Scientist: The target is a bacterial STAS domain-containing protein.

Target sequence: MGHFQVDIQFADDVAIFKTSGYINDLGGEKIEKQCEDVLREGYRKVIINLSDSPIINSIGISILIGIVDRINKAEGNVFFTNVTNSNSRVFDFMGLSKYAPIFRTVEDAVRHVSGQA

Starting minibinder: NSPEELIEKLREILERVIKFLKERKGGRFTKDDRKELAKIIEQLIRLLEEMEEEEEEEEEKDQ

Co-folded model of the target and the binder:
């Protein structure tokens, strides 16, 4: 199946998303829906693992910015993991990484969130 | 394109992004917000490419 997917795992109070496929308007909207669902369930810490989504277009990035903004305004935090160098450069230049830090792996992000560094 | 012009373009893009983020109510982006931000992001990517090209040209001149 060549369609976009979001798999969700939970570790304590953290929701961990793993996306697969192209993050465009359709993929971004699916991530957004899942984020709203976990916010509604009371989660405020979200890790987004991009290891299987190396390609993100400008609309996809705009949606991710909106997700980060929404969660930050709800006093939550977003973290990205497994970001390609190309995507990381764009995130850094835009200042997005100040609001949603980038970790190499999910394990690193979980340690940061749980304080088990 | 001079370094000063690229810096000015960068500042303009960043101010537009900051303005969009400050004007958002409740943290929701509308479809129109996404499209407008996407245009700014495309300009940012183009600016990053221009800065990389100028760095390469200056390295060649230093030879």
């Amino acid at each position: 199946m060549g369609h976009f997917q979001v798999d969700i795992q939970f570790a304590d109070d953290v929701a961990i998303f793993k996306t697969s496929g192209y993050i465009n308007d359709l993929g971004g909207e699916k991530i957004e829906k899942q984020c709203e669902d976990v916010l509604r369930e009371g989660y405020r810490k979200v890790i987004i693992n991009l290891s299987d989504s190396p390609i993100i277009n400008s609309i996809g990035i705009s949606i991710l910015i909106g997700i980060v903004d929404r969660i930050n305004k709800a006093e939550g935090n977003v973290f990205f993991t497994n970001v390609t160098n190309s995507n990381s450069r764009v995130f850094d230049f835009m200042g997005l990484s100040k609001y949603a830090p980038i970790f190499r792996t999910v394990e690193d992000a979980v340690r940061h969130v749980s304080g088990q560094a | 394109n001079s370094p000063e012009e690229l810096i000015e373009k960068l500042r303009e893009i960043l101010e537009r992004v900051i303005k969009f983020l400050k004007e958002r109510k409740g943290g929701r982006f509308t479809k129109d917000d996404r499209k407008e931000l996407a245009k700014i992001i495309e300009q940012l990517i183009r600016l990053l490419e221009e800065m990389e090209e100028e760095e390469e040209e200056e390295e060649e001149k230093d030879q």

All structures and outcomes here come from computation, not from experiment.

What happens with I41W and L44F, both in the binder's second helix?

Colleague: That design scores far below its parent, the starting sequence. In the parent, Ile41 sits against the target's Ser58, Ile61, Ser62 and Met94, and Leu44 against Phe93 and Met94. The variant cannot be placed reliably. The rings may be too bulky together, but their effects can't be separated.

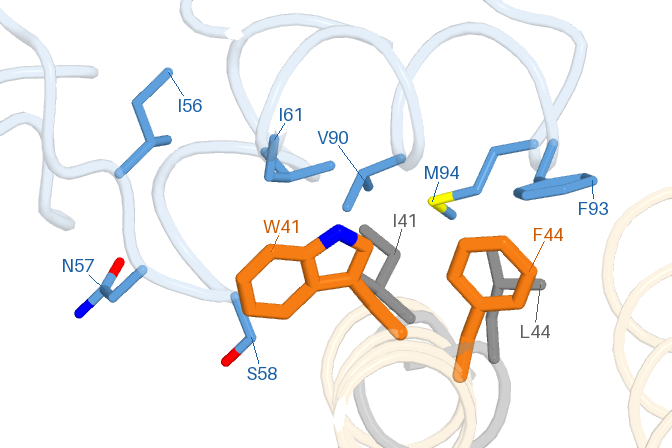
I41W and L44F near target Ser58, Ile61, Phe93 and Met94, with old side chains gray, new ones orange and target residues blue. Here and below, any dashes link polar atoms that lie close in one sampled model; the text goes by what most predictions agree on, which may be fewer bonds.

Scientist: What about L21K, in the first helix, with L44H?

Colleague: It scores far below the parent too. Leu21 only grazes target Ile65, Asp69 and Lys73, while Leu44 covers a hydrophobic patch. No dependable complex emerges, perhaps because polar side chains replace two oily ones.

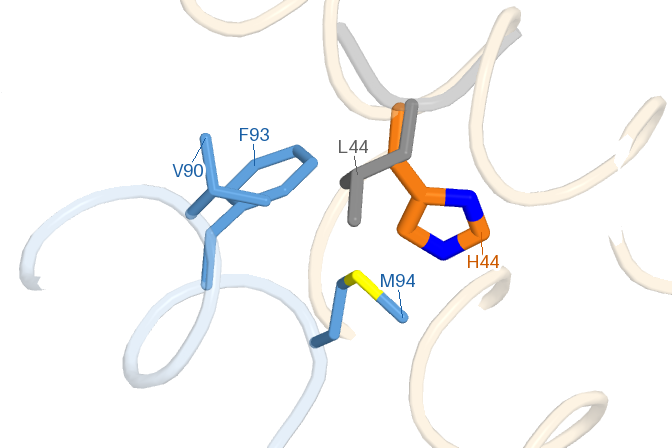
L44H beside target Val90, Phe93 and Met94.

Scientist: And L21V with A38L?

Colleague: Again far below, with no trustworthy placement. Ala38, in the second helix, lies against target Ser58 and Ile59, where leucine may not fit, though shortening binder residue 21 could also matter.

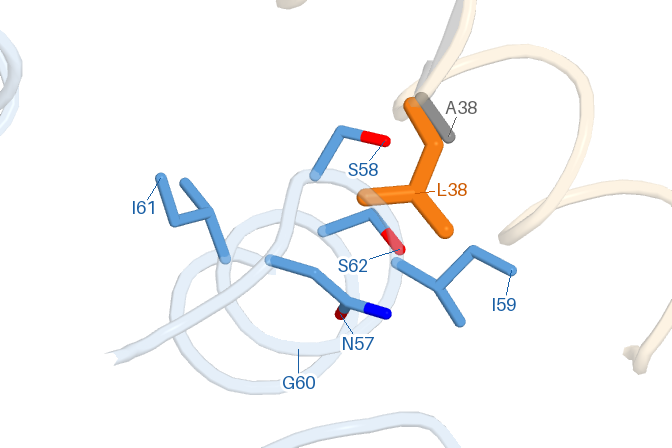
A38L laid onto the parent's pose, near target Ser58, Ile59 and Ser62.

Scientist: How do A38K and L47R fare?

Colleague: They fall far below the parent. Long, charged side chains replace both the small Ala38 and Leu47, which brushes target Phe93. Crowding or a buried charge is plausible, but the modelled complex is too uncertain to tell.

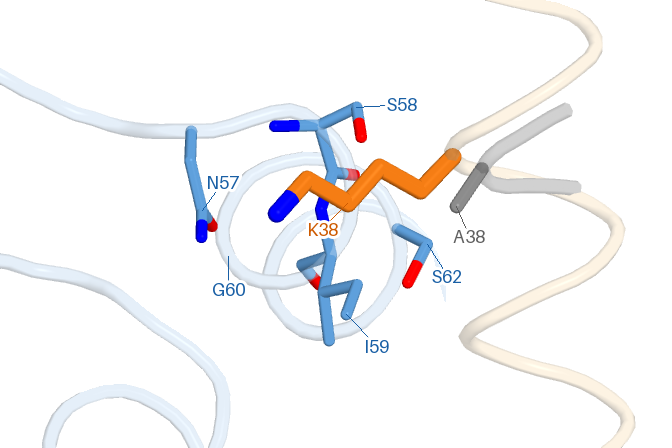
A38K laid onto the parent's pose, near target Ser58, Ile59 and Ser62.

Scientist: Suppose the second helix takes L37Q and I45W.

Colleague: The result is far below the parent, so the starting sequence stays. Leu37 rests on target Ser62 and Ile65, and Ile45 on Val90. Added polarity at one site or bulk at the other could spoil that fit, but there is no reliable structure to show which.

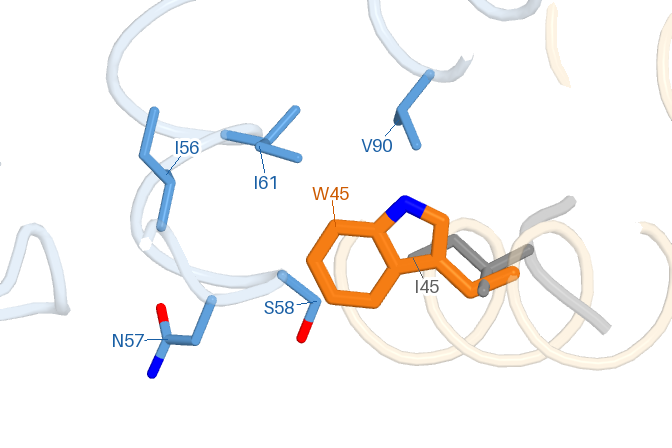
I45W near target Ser58, Ile61 and Val90.

Scientist: What do R34K and E49A do in that helix?

Colleague: This design scores above the parent and replaces it. Arg34 forms salt bridges with target Glu29 and Glu32. Lysine keeps the Glu32 bridge, a backbone hydrogen bond with Ser62 and contact with Ile63. Binder residue 49 has no lasting contact before or after. Elsewhere, binder Val17 reaches target Met94, and binder Arg24 trades its backbone hydrogen bond with target Lys73 for a salt bridge to Asp69, while lying near Lys73's like charge. Neither mutation can be credited alone.

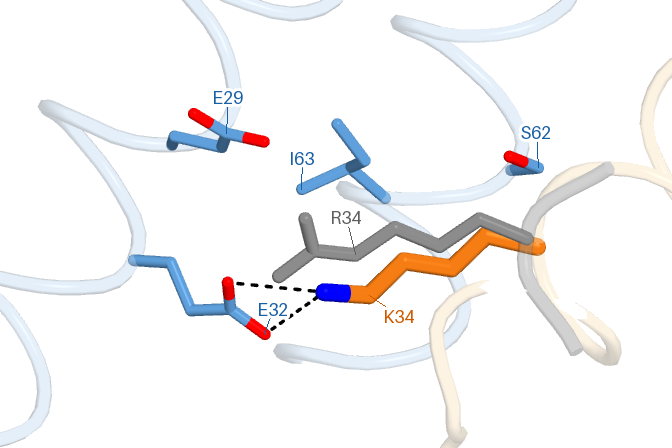
R34K among target Glu29, Glu32, Ser62 and Ile63.

Scientist: And L21Y on that new parent?

Colleague: It comes out above, and is carried forward. Leu21 has no persistent contact in this parent, whereas tyrosine hydrogen bonds to the backbone of target Met94. Its longer reach and hydroxyl probably explain the gain. Binder Gly27 also gains a backbone hydrogen bond with target Lys73, while binder Glu42 loses its hydrogen bond and packing with target Ser58.

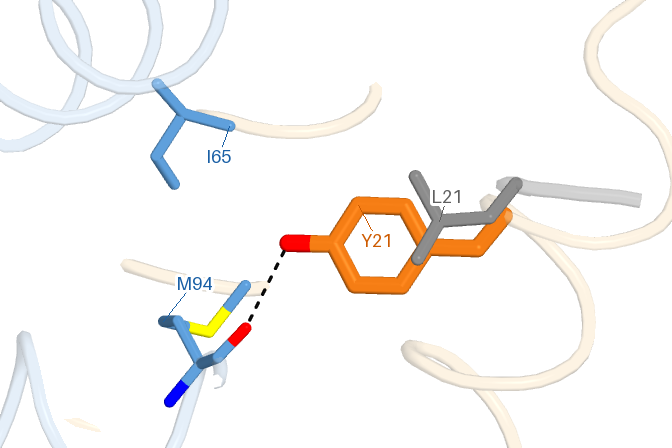
L21Y beside target Ile65 and Met94.

Scientist: How about K34I with L44M?

Colleague: That scores far below the parent. Isoleucine keeps the backbone bond with target Ser62 and touches Ile63, but cannot pair with Glu32. Methionine keeps target Phe93 and Met94 but loses Val90. The binder's Ile7, Arg11 and Leu14 gain contacts on that patch, while its Val17, Tyr21 and Leu37 lose theirs with Met94. Both the missing salt bridge and the rearrangement may contribute.

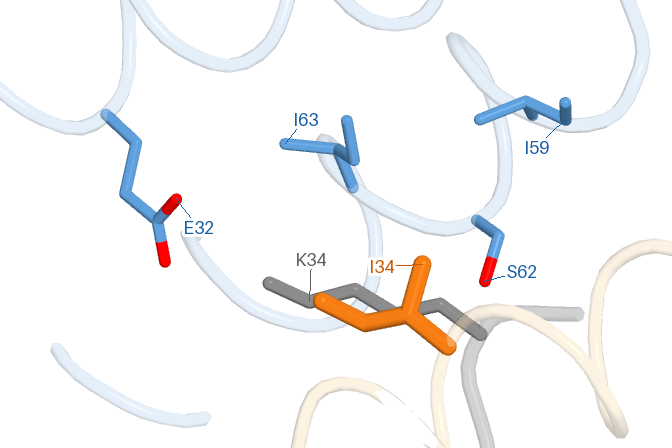
K34I near target Glu32, Ile59, Ser62 and Ile63.

Scientist: What comes of A38R with L44F?

Colleague: It lands far below the parent, without a credible bound arrangement. Ala38's fit against target Ser58 and Ile59 may leave no room for arginine. Every enlargement there has fared badly, although always beside another mutation, here at the leucine covering target Val90, Phe93 and Met94.

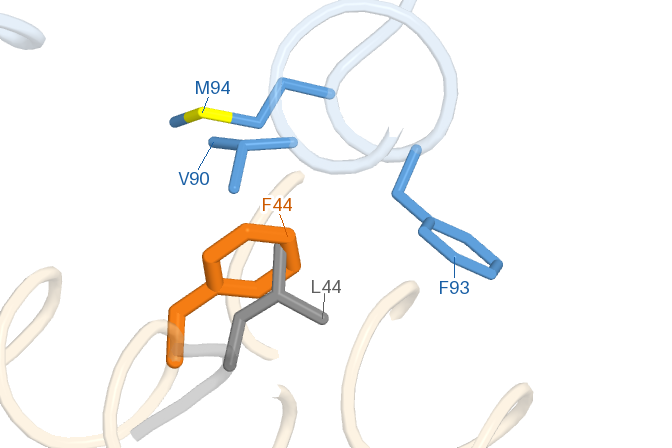
L44F beside target Val90, Phe93 and Met94.

Scientist: And F29R, in the binder's loop?

Colleague: It scores below the parent. Phe29 lies across target Ile65, Gly66 and Asp69, which arginine only skims. Binder Gly27 loses its bond to target Lys73, though binder Ala38 gains a backbone hydrogen bond with Ser58. A flat ring probably suits the surface over a glycine better than a flexible, charged chain does.

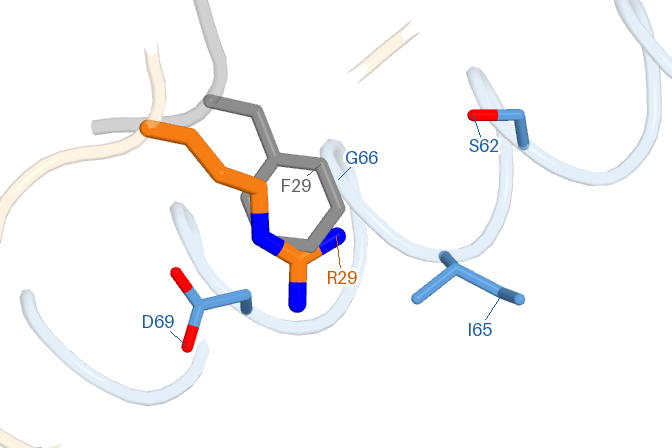
F29R near target Ile65, Gly66 and Asp69.

Scientist: What does E42L do in the second helix?

Colleague: It drops the design far below the parent, and the binder's position becomes uncertain. Glu42 hardly meets target Ser58 in this parent, so the contacts don't explain so large a loss.

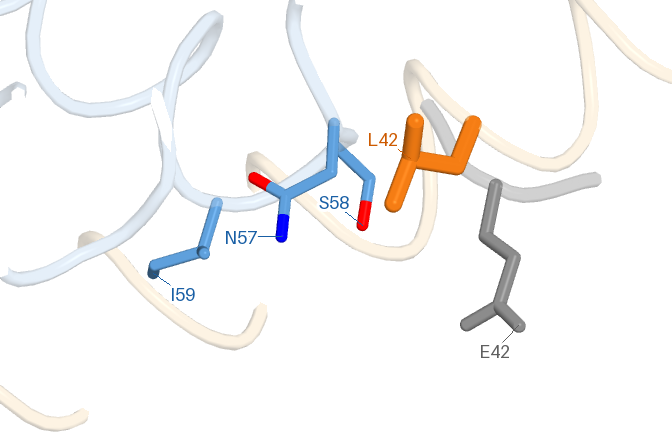
E42L laid onto the parent's pose, near target Asn57, Ser58 and Ile59.

Scientist: Take L14K in the first helix with G27R in the loop.

Colleague: The pair scores above the parent, and both are kept. Like Leu14, Lys14 leans on target Phe93, but it adds a hydrogen bond to that residue's backbone. Lysine can do both because its hydrocarbon stem ends in an amine. Arg27 retains glycine's backbone bond with target Lys73, and binder Phe29 loses contact with target Ile65. The new bond may help, but neither mutation is tested alone.

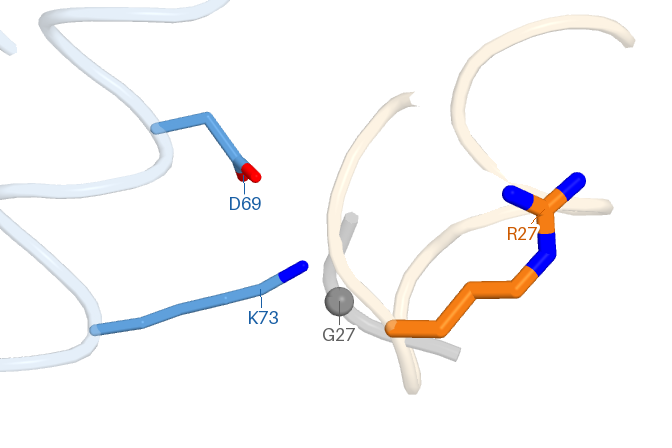
G27R beside target Asp69 and Lys73.

Scientist: How does L48F compare?

Colleague: It scores about level with the parent, which stays. Leu48, in the second helix, just brushes target Arg89 and Val90, while phenylalanine settles against both and Phe93. However, binder Glu52 loses its salt bridge to Arg89, possibly offsetting the added packing.

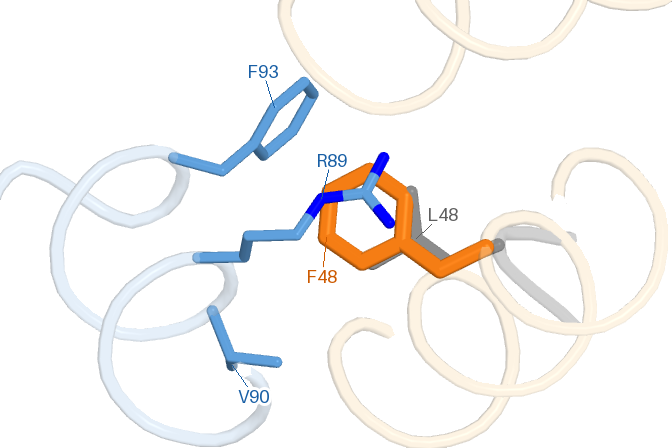
L48F beside target Arg89, Val90 and Phe93.

Scientist: And I45M, one helical turn earlier?

Colleague: Neither clearly above nor below, so it isn't kept. A faint touch on target Val90 gives way to contact with Ser58, suggesting that this position has some latitude.

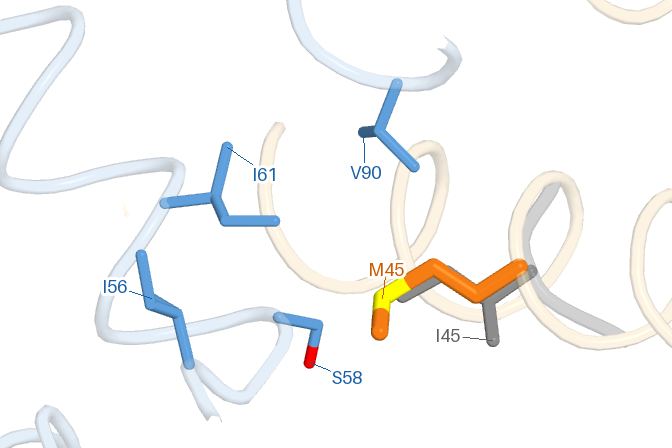
I45M near target Ser58, Ile61 and Val90.

Scientist: What if I13L accompanies L48F?

Colleague: The design roughly ties with the parent and isn't adopted. In the first helix, Leu13 contacts target Phe93 just as isoleucine does. Phe48 again covers target Arg89, Val90 and Phe93, and binder Glu42 regains its hydrogen bond to target Ser58. The Arg89 salt bridge survives this time, so its loss can't fully explain why the added packing brings no gain.

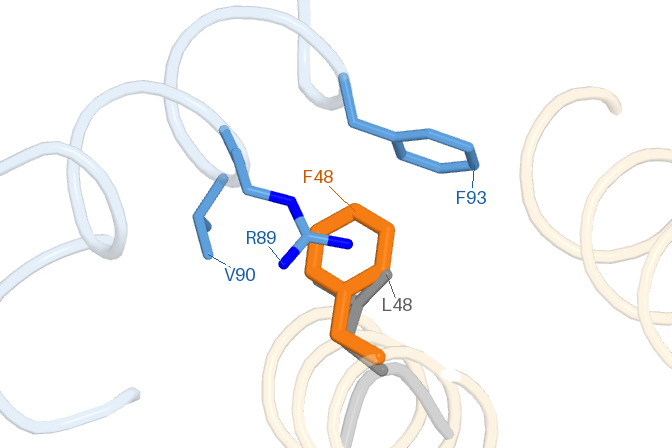
L48F, in the design with I13L, near target Arg89, Val90 and Phe93.

Scientist: What about K31R with L44F?

Colleague: That scores about even with the parent, which is retained. Either side chain at binder position 31, in the second helix, only grazes target Glu29. Phe44 keeps target Val90 and Phe93 but loses Met94. Binder Phe29 regains target Ile65 and binder Glu42 bonds to Ser58, while binder Leu10 leaves Phe93. So phenylalanine can fit at 44. That casts suspicion on I41W and A38R in the earlier pairs, though the parents differ.

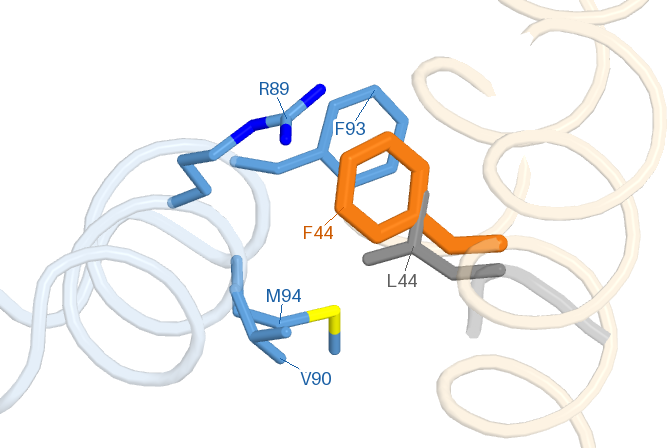
L44F near target Arg89, Val90, Phe93 and Met94.

Scientist: Which design is best overall?

Colleague: The one carrying L14K, L21Y, G27R, R34K and E49A. It scores far above the start, and its interface is predicted with confidence.

Final sequence: NSPEELIEKLREIKERVIKFYKERKGRRFTKDDKKELAKIIEQLIRLLAEMEEEEEEEEEKDQ

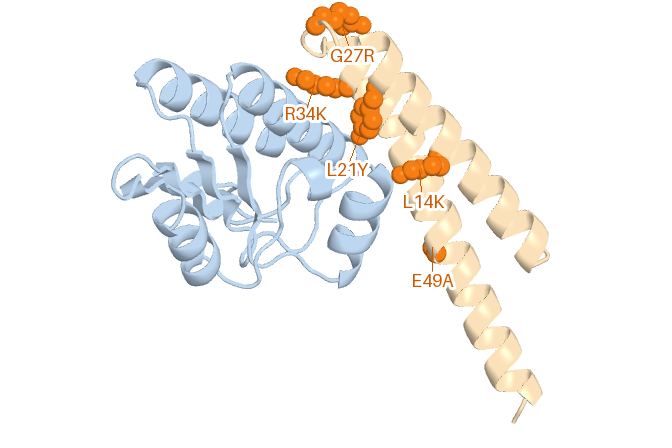
The whole final complex, with the target pale blue, the binder pale orange and side chains that differ from the start as orange spheres.

Scientist: So what does this target want from a binder?

Colleague: The predictions favor a hydrophobic center with well-placed polar groups around it. The binder's Leu37, Ile41 and Leu44 span the target surface formed by Ser58, Ile61, Ser62, Ile65, Val90, Phe93 and Met94. From the binder's first helix, Leu10 and Ile13 meet target Phe93, and Val17 meets Met94. In the loop, Phe29 does better than arginine over target Gly66.

Around that center, the favored design has side chains that both pack and hydrogen bond: Lys14 reaches the backbone of target Phe93, and Tyr21 that of Met94. Tyrosine has the clearest support, since it improves the design on its own. Binder Lys34 and Glu52 supply charges opposite to target Glu32 and Arg89, and binder residue 27 makes a backbone bond with target Lys73.

The predictions argue against leucine in place of binder Glu42. Less firmly, because the evidence comes from paired mutations, they favor keeping binder position 38 small, 34 positively charged, 37 and 44 nonpolar, and 41 and 45 free of tryptophan. Extra contact alone is not enough, as phenylalanine at 48 and methionine at 45 both add packing without improving predicted binding.